# Design review: a minibinder for an archaeal Mut7-C RNAse domain-containing protein

Target sequence: MLGKLARWLRILGYSTIYDPKLNDDGLIEKGKEGWILLTSDEELSGRAFRDGVKVIKIEHGDITSQLIQVFKTLNLTPKPEEARCSLCNGLLVEIDIDEAEKKGYNIPPTVQTVWKCVECGHLYWKGSHWDNINRVVREINSRLVRSDS

Starting binder: MVLRKDAEARRMRRALLANPSLSPAEKERKLRIFERVYKRVLEPTGSEAAFRRALREAFGDDYRHFLPQ

Predicted starting complex, target first:
């Protein structure tokens, strides 16, 4: 459940650590270091609240509803122009298409801009997946505005 | 999982990217160093003061490229 949410939060511009090996104590310690804890676990959520750690108990539902819950609770908006690597949370930087092609990547000829993760090297560009991201962003923004009214 | 708003770091990245005097290659190079400092200092410690100190050390005078106008 939360792995998909973590990938989307990164795509929408927010630094997100998802590590299944972090136990509850490790997550609480991150919360004490200023991270916001996102969990579907009722007991961990209650513990975080009692310990003064900022926490969101993620409700079951589709991914768009979960994203809206996070954005509304934290007073944030989706920022796909500031996307982070969905795989590793690294920063994405724009690179020259010629540079990417010289390294052997097969970039579709219609692509005008390529981004690269500075940590893992994964490449990104605007294709059909980008159209889906934009649709999700428009839905989120529409529902955030209505909620704020 | 855990998430940070990173308001200061986000503002710093935006200031760099918005600078019209820097080439895309310069922006990429500086963002790579910035992200390395973020991953080594801010992410594990949560200390914005330590993060700023490490950035000043890494960038020297170029630290000003990460400041708002």

All structures and effects on binding described here come from computation, not from experiment.

## Round 1: L3K+E28Y

L3K+E28Y is predicted to be deleterious relative to the starting design, which remains the template. Binder L3 sits in the N-terminal strand against target L9, Y14 and L38, while binder E28, in helix 2, touches target V93. The variant cannot be placed reliably on the target. A lysine charge among nonpolar side chains is a plausible cause, though neither swap is tested alone.

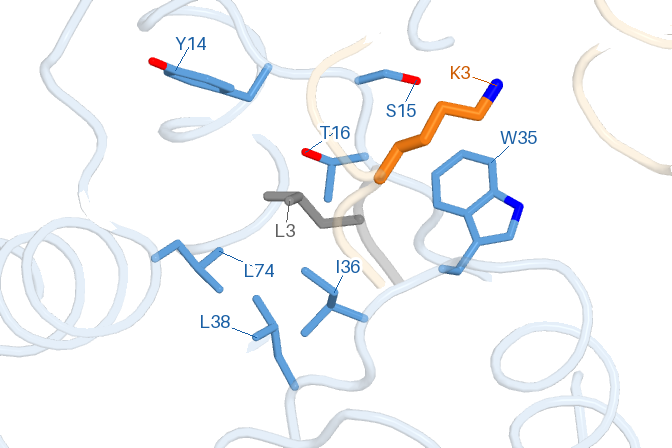
L3K is shown with the old side chain in gray, the new one in orange and target residues, including Y14, I36 and L38, in blue. Throughout, dashed lines are the polar contacts of just the one model drawn; the discussion ignores those that don't recur across predictions.

## Round 2: K5I+P24L

K5I+P24L is predicted to be beneficial and becomes the template. In the binder loop after the strand, I5 keeps the lysine's contacts with target I36 and L76. It gives up a hydrogen bond to the backbone of target L74 but removes a positive charge near target K54. In helix 2, L24 reaches target E94 and I95, where proline made no lasting contact. Less repulsion, added packing or both could explain the gain.

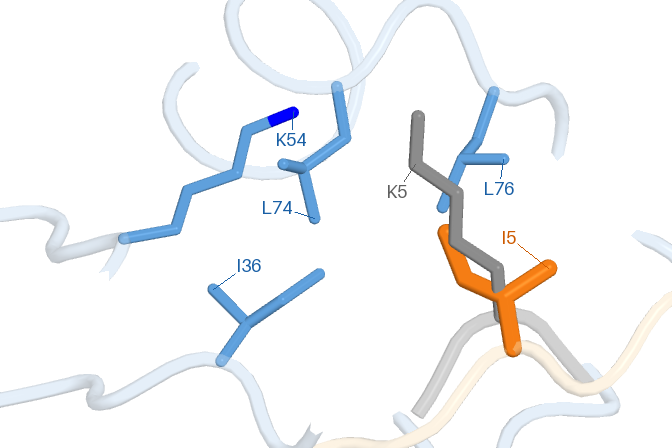
K5I is shown beside target I36, K54, L74 and L76.

## Round 3: M12L+E43V+Y63F

The prediction for M12L+E43V+Y63F is beneficial, and all three swaps carry forward. V43, in binder helix 2, retains the packing and backbone hydrogen bond with target W35 and adds a backbone hydrogen bond to target K30. Valine may suit the tryptophan ring better than a charged group does. Binder positions 12 and 63 have no consistent target contact before or after, so any contribution from them is probably indirect.

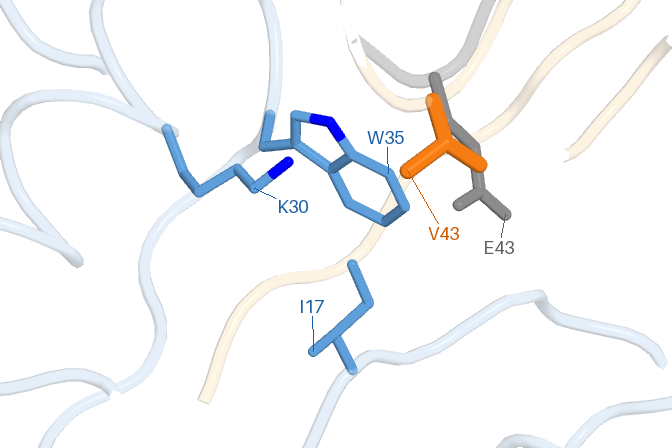
E43V appears with target I17, K30 and W35.

## Round 4: M1Y+E28D+L31I

M1Y+E28D+L31I is predicted to be strongly deleterious and is dropped. Binder M1 nestles among target L2, L5, A6, L9, T16, Y18 and L38. In helix 2, E28 forms a salt bridge with target K116, and L31 rests on target L91 and V93. No dependable binding mode emerges for the variant. A rigid ring, a shorter acid or a differently branched side chain could each spoil the fit.

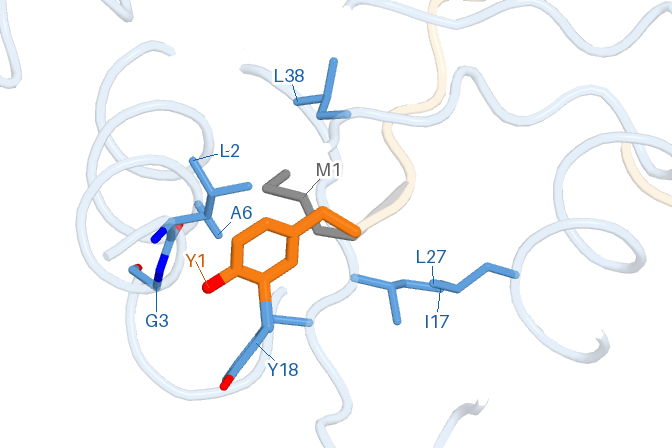
M1Y is shown among target L2, A6, Y18 and L38.

## Round 5: R14E+L31Y+E35D

Together, R14E+L31Y+E35D are predicted to be strongly deleterious, so the template stands. The swaps alter binder R14 in helix 1, which pairs with target E82; binder E35 in helix 2, which pairs with target R84; and the leucine lying on target L91 and V93. The new contacts are uncertain, but charge reversal, shorter reach and extra bulk are all possible liabilities.

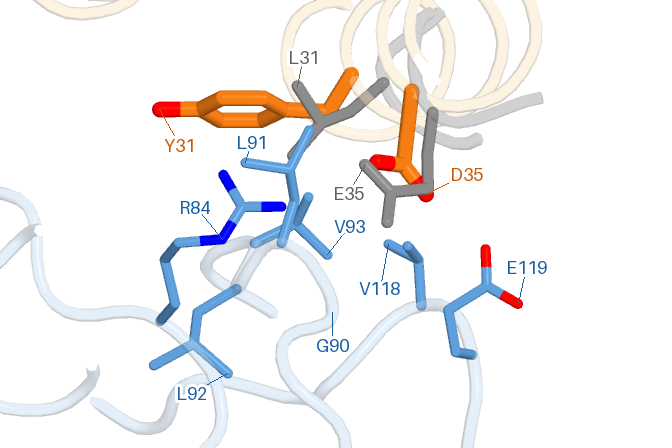
E35D and L31Y appear with target R84, L91, V93 and V118.

## Round 6: M1Y+L3D+E35R

M1Y+L3D+E35R has a strongly deleterious predicted effect and is not kept. Both strand residues that pack against target L9 and L38 change, one to an acid that would be costly to bury. Binder R35 also replaces the salt-bridge partner of target R84 with a like charge. Without a trustworthy model of the complex, these explanations remain tentative.

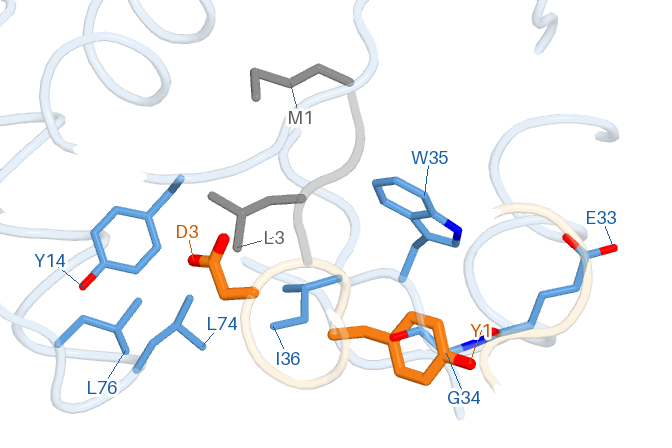
M1Y and L3D, with the variant laid onto the earlier design's pose, appear with target Y14, W35, I36 and L74.

## Round 7: M1N

On its own, M1N is predicted to be strongly deleterious, leaving the template unchanged. Asparagine preserves the backbone pairing with target L38 and adds a hydrogen bond to the backbone of target L2, but loses the packing against target L5, A6, L9 and T16. This largely hydrophobic pocket appears to need a long nonpolar side chain more than an extra polar bond.

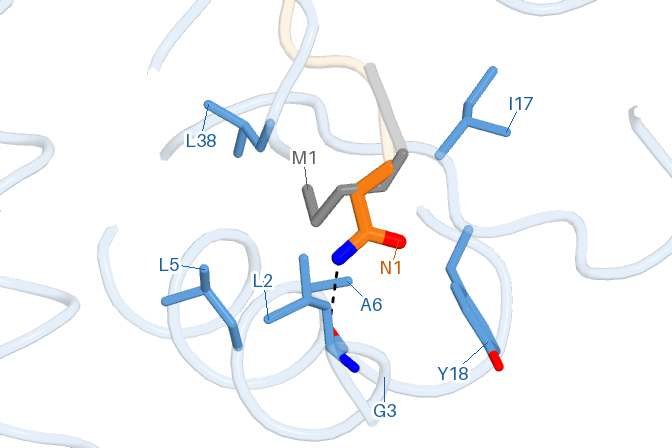
M1N is shown among target L2, L5, A6, Y18 and L38.

## Round 8: M1V+P44Y

M1V+P44Y is predicted to be deleterious and is set aside. Binder V1 still touches target L2, A6, Y18 and L38 but falls short of L5, L9 and T16. In helix 2, P44 grazes target K30 and E33, whereas Y44 finds no stable partner. Incomplete filling of the pocket would agree with round 7, although the tyrosine may contribute.

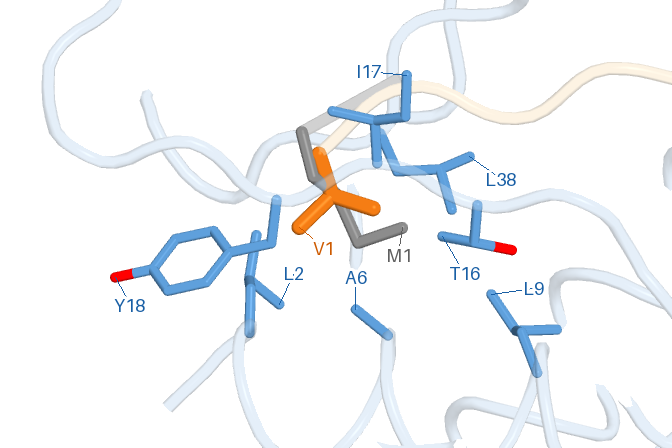
M1V appears with target L2, A6, L9, Y18 and L38.

## Round 9: M1R+R13Q

For M1R+R13Q the prediction is strongly deleterious, and neither swap is retained. Binder R13, in helix 1, lies on target L91 near the like charge of target R84. Glutamine would remove that repulsion, but arginine at position 1 brings a charge to the methionine's hydrophobic pocket. That seems the likelier problem, though the variant's placement is too uncertain to tell.

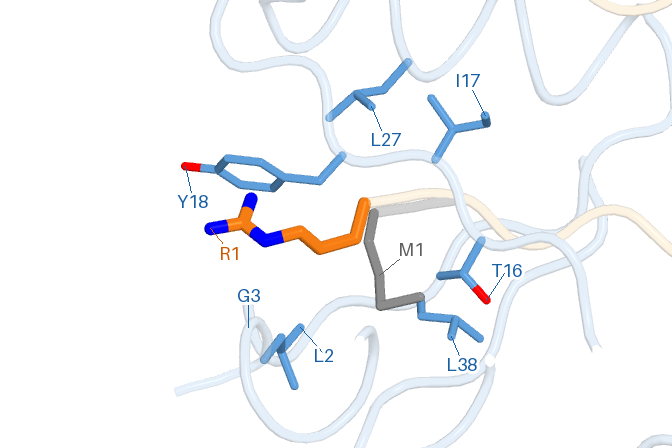
M1R is shown with target L2, T16, Y18 and L38.

## Round 10: L31F+E35K

L31F+E35K is predicted to be strongly deleterious, and the template stays. Both positions face target L91 in the template, while the variant settles into no convincing arrangement. Phenylalanine may crowd that surface, and lysine would turn the attraction to target R84 into repulsion.

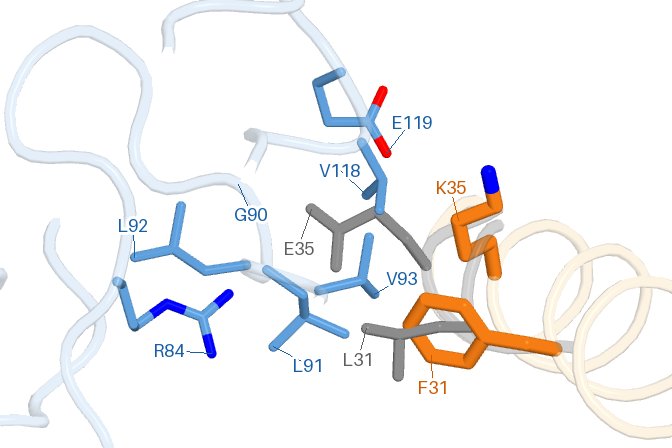
E35K and L31F appear with target R84, L91, V93 and E119.

## Round 11: R14E

The single swap R14E is predicted to be strongly deleterious and is discarded. Binder R14 forms a salt bridge with target E82 despite lying near target K79. With glutamate there, the complex is no longer modelled with confidence, which suggests that pairing with E82 outweighs any attraction to K79. This swap could by itself account for round 5.

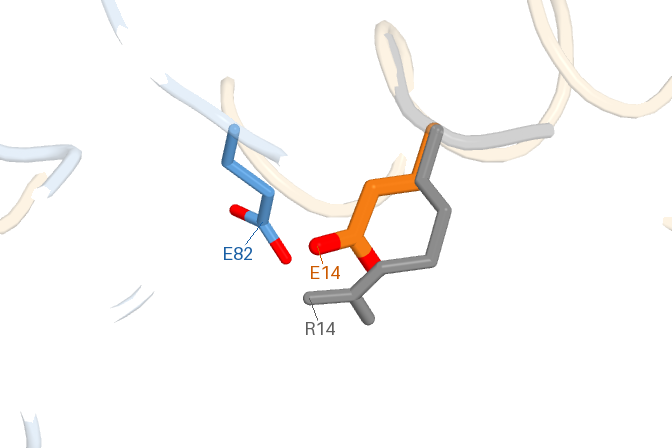
R14E is shown beside target E82.

## Round 12: E35H

E35H is predicted to be strongly beneficial and enters the template. Binder E35 pairs with target R84 but also sits near the negative charge of target E119. Histidine gives up the salt bridge, keeps the packing on target L91 and V118, and extends it to G90. A mostly neutral ring may suit a site flanked by opposite charges, covering the surface without repelling either neighbor.

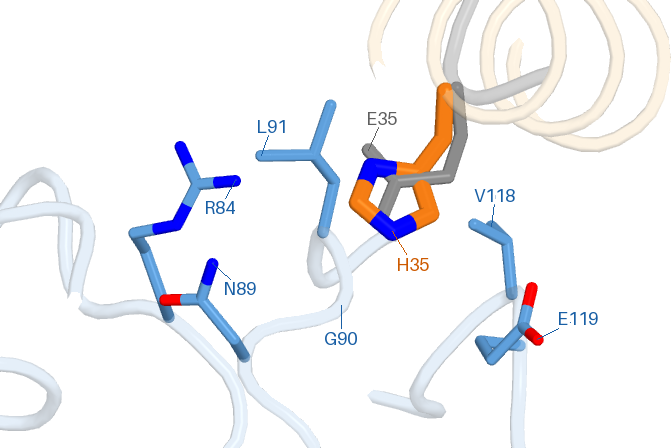
E35H is shown among target R84, G90, L91, V118 and E119.

## Round 13: V2P+R10G+K39P

A strongly deleterious effect is predicted for V2P+R10G+K39P, which goes no further. Binder V2 pairs backbone to backbone with target I17. Binder R10, in helix 1, bonds to target E82 and the G13 backbone, and binder K39, in helix 2, forms a salt bridge with target E119. The variant has no reliable bound structure. Proline lacks an amide hydrogen and could disrupt both strand and helix, while glycine removes the arginine side chain altogether.

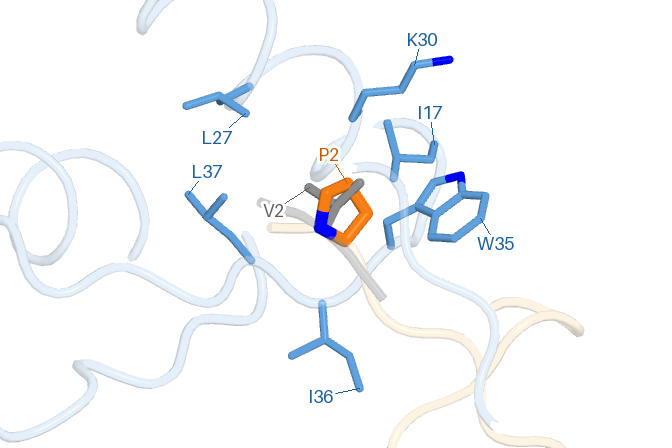
V2P appears with target I17, K30, W35 and L37.

## Round 14: L24E

L24E is predicted to be strongly deleterious, so leucine stays. The packing against target E94 and I95 disappears, and the new carboxylate lies close to that of E94. Lost nonpolar contact and charge repulsion probably act together.

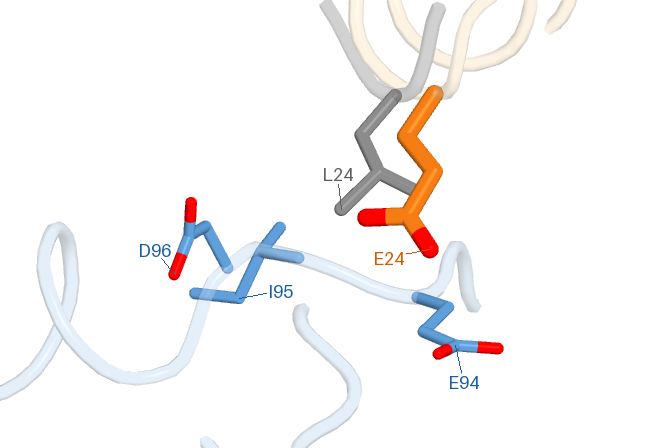
L24E is shown beside target E94, I95 and D96.

## Round 15: V2L+P44Y

V2L+P44Y is predicted to be about neutral and does not replace the template. Leucine at binder position 2 keeps the contacts with target I17, K30, W35 and L37 and also reaches L27. Binder Y44 makes a backbone hydrogen bond to target K30. Meanwhile, binder L3 loses its packing on target L9 and T16, which may cancel these gains.

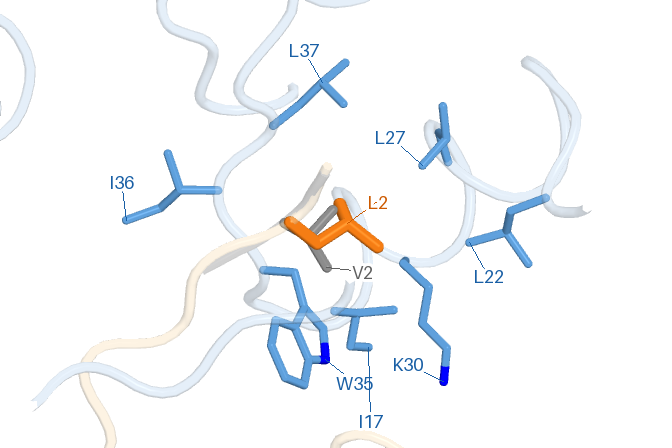
V2L appears with target I17, L27, K30, W35 and L37.

## Round 16: L31S+H35T+V43I

The combination L31S+H35T+V43I is predicted to be strongly deleterious and is dropped. Binder S31 only brushes target L91, V93 and V118, where leucine packs. Binder T35 keeps target V118 but loses G90 and L91. Binder I43 still lies on target W35, without the backbone hydrogen bond to it. Thinner coverage around target L91 is a likely cause, though no swap is isolated.

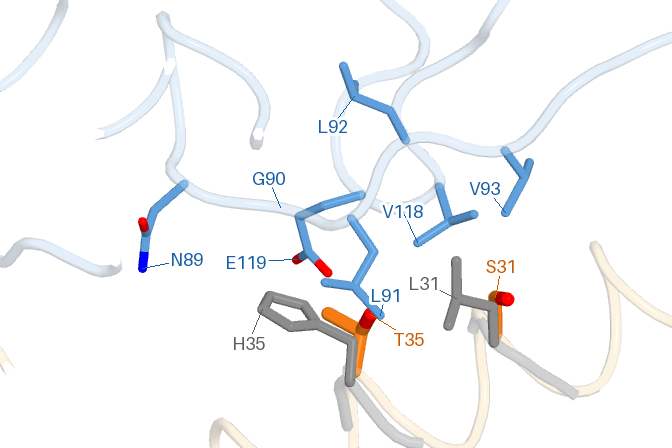
H35T and L31S are shown with target G90, L91, V93 and V118.

## Round 17: E28P+L31V+K39F

With E28P+L31V+K39F, the predicted effect is strongly deleterious, and the template holds. Binder V31 touches the same target residues as leucine. Binder P28 stays on target V93 but forfeits the salt bridge to K116, and binder F39 trades the bridge to target E119 for glancing contact with R84 and N89. The missing charge pairs, or proline strain in helix 2, could explain the decline.

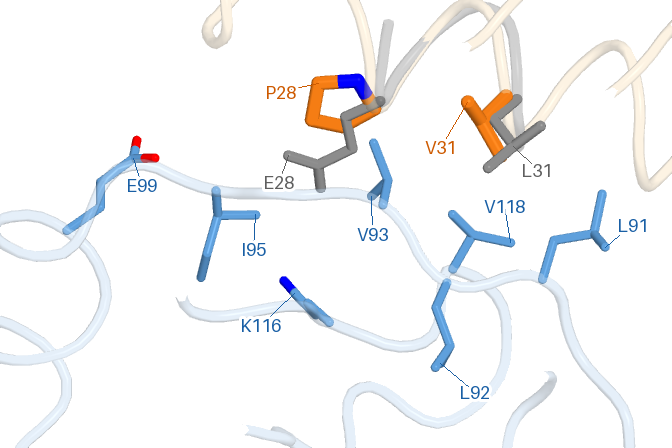
L31V and E28P appear with target L91, V93, K116 and V118.

## Round 18: R13L+R14K+H35K

R13L+R14K+H35K is predicted to be strongly deleterious and is not adopted. In the template, binder R13 and R14 both form salt bridges with target E82. Leucine cannot do so, lysine offers a different geometry, and binder K35 could repel target R84. These are inferences from the old contacts, since the variant's position on the target is unresolved.

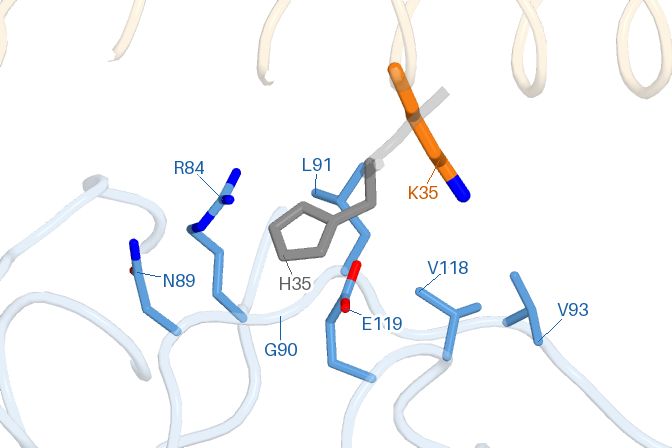
H35K is shown among target R84, G90, L91, V118 and E119.

## The best design and what the target favors

The best design is the round 12 template, K5I+M12L+P24L+E35H+E43V+Y63F. It is predicted to bind far better than the start, with a confidently modelled interface.

Final sequence: MVLRIDAEARRLRRALLANPSLSLAEKERKLRIFHRVYKRVLVPTGSEAAFRRALREAFGDDFRHFLPQ

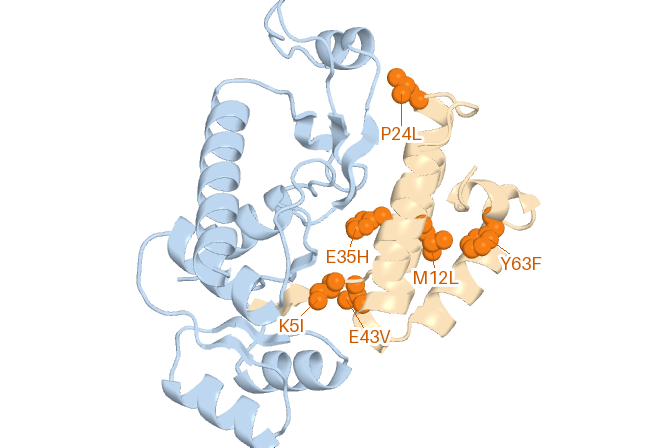
The final complex shows the target in pale blue and the binder in pale orange, with side chains that differ from the start as orange spheres.

The predictions favor an N-terminal binder strand whose backbone pairs with target S15, I17, I36 and L38. Binder position 1 does best with long, flexible methionine, and positions 2 and 3 with aliphatic side chains. Position 2 appears to tolerate leucine as well as valine.

In helix 1, the favored design keeps R10, R13 and R14 around target E82, with the clearest evidence for R14. In helix 2, it places L24 on target E94 and I95, and L31 and H35 over the patch around target L91 and V118. Binder E28 and K39 flank this patch with salt bridges to target K116 and E119. Every replacement of binder L31 fares poorly, but always alongside other swaps. Likewise, binder I5, L12, V43 and F63 are supported only as parts of combinations.

The predictions argue most directly against a short polar residue at binder position 1 and an acid at position 14 or 24, and they prefer histidine to glutamate at 35. Combined swaps also suggest avoiding charges at positions 1 and 3, prolines in the strand or within helix 2, and shorter or positively charged side chains at 35.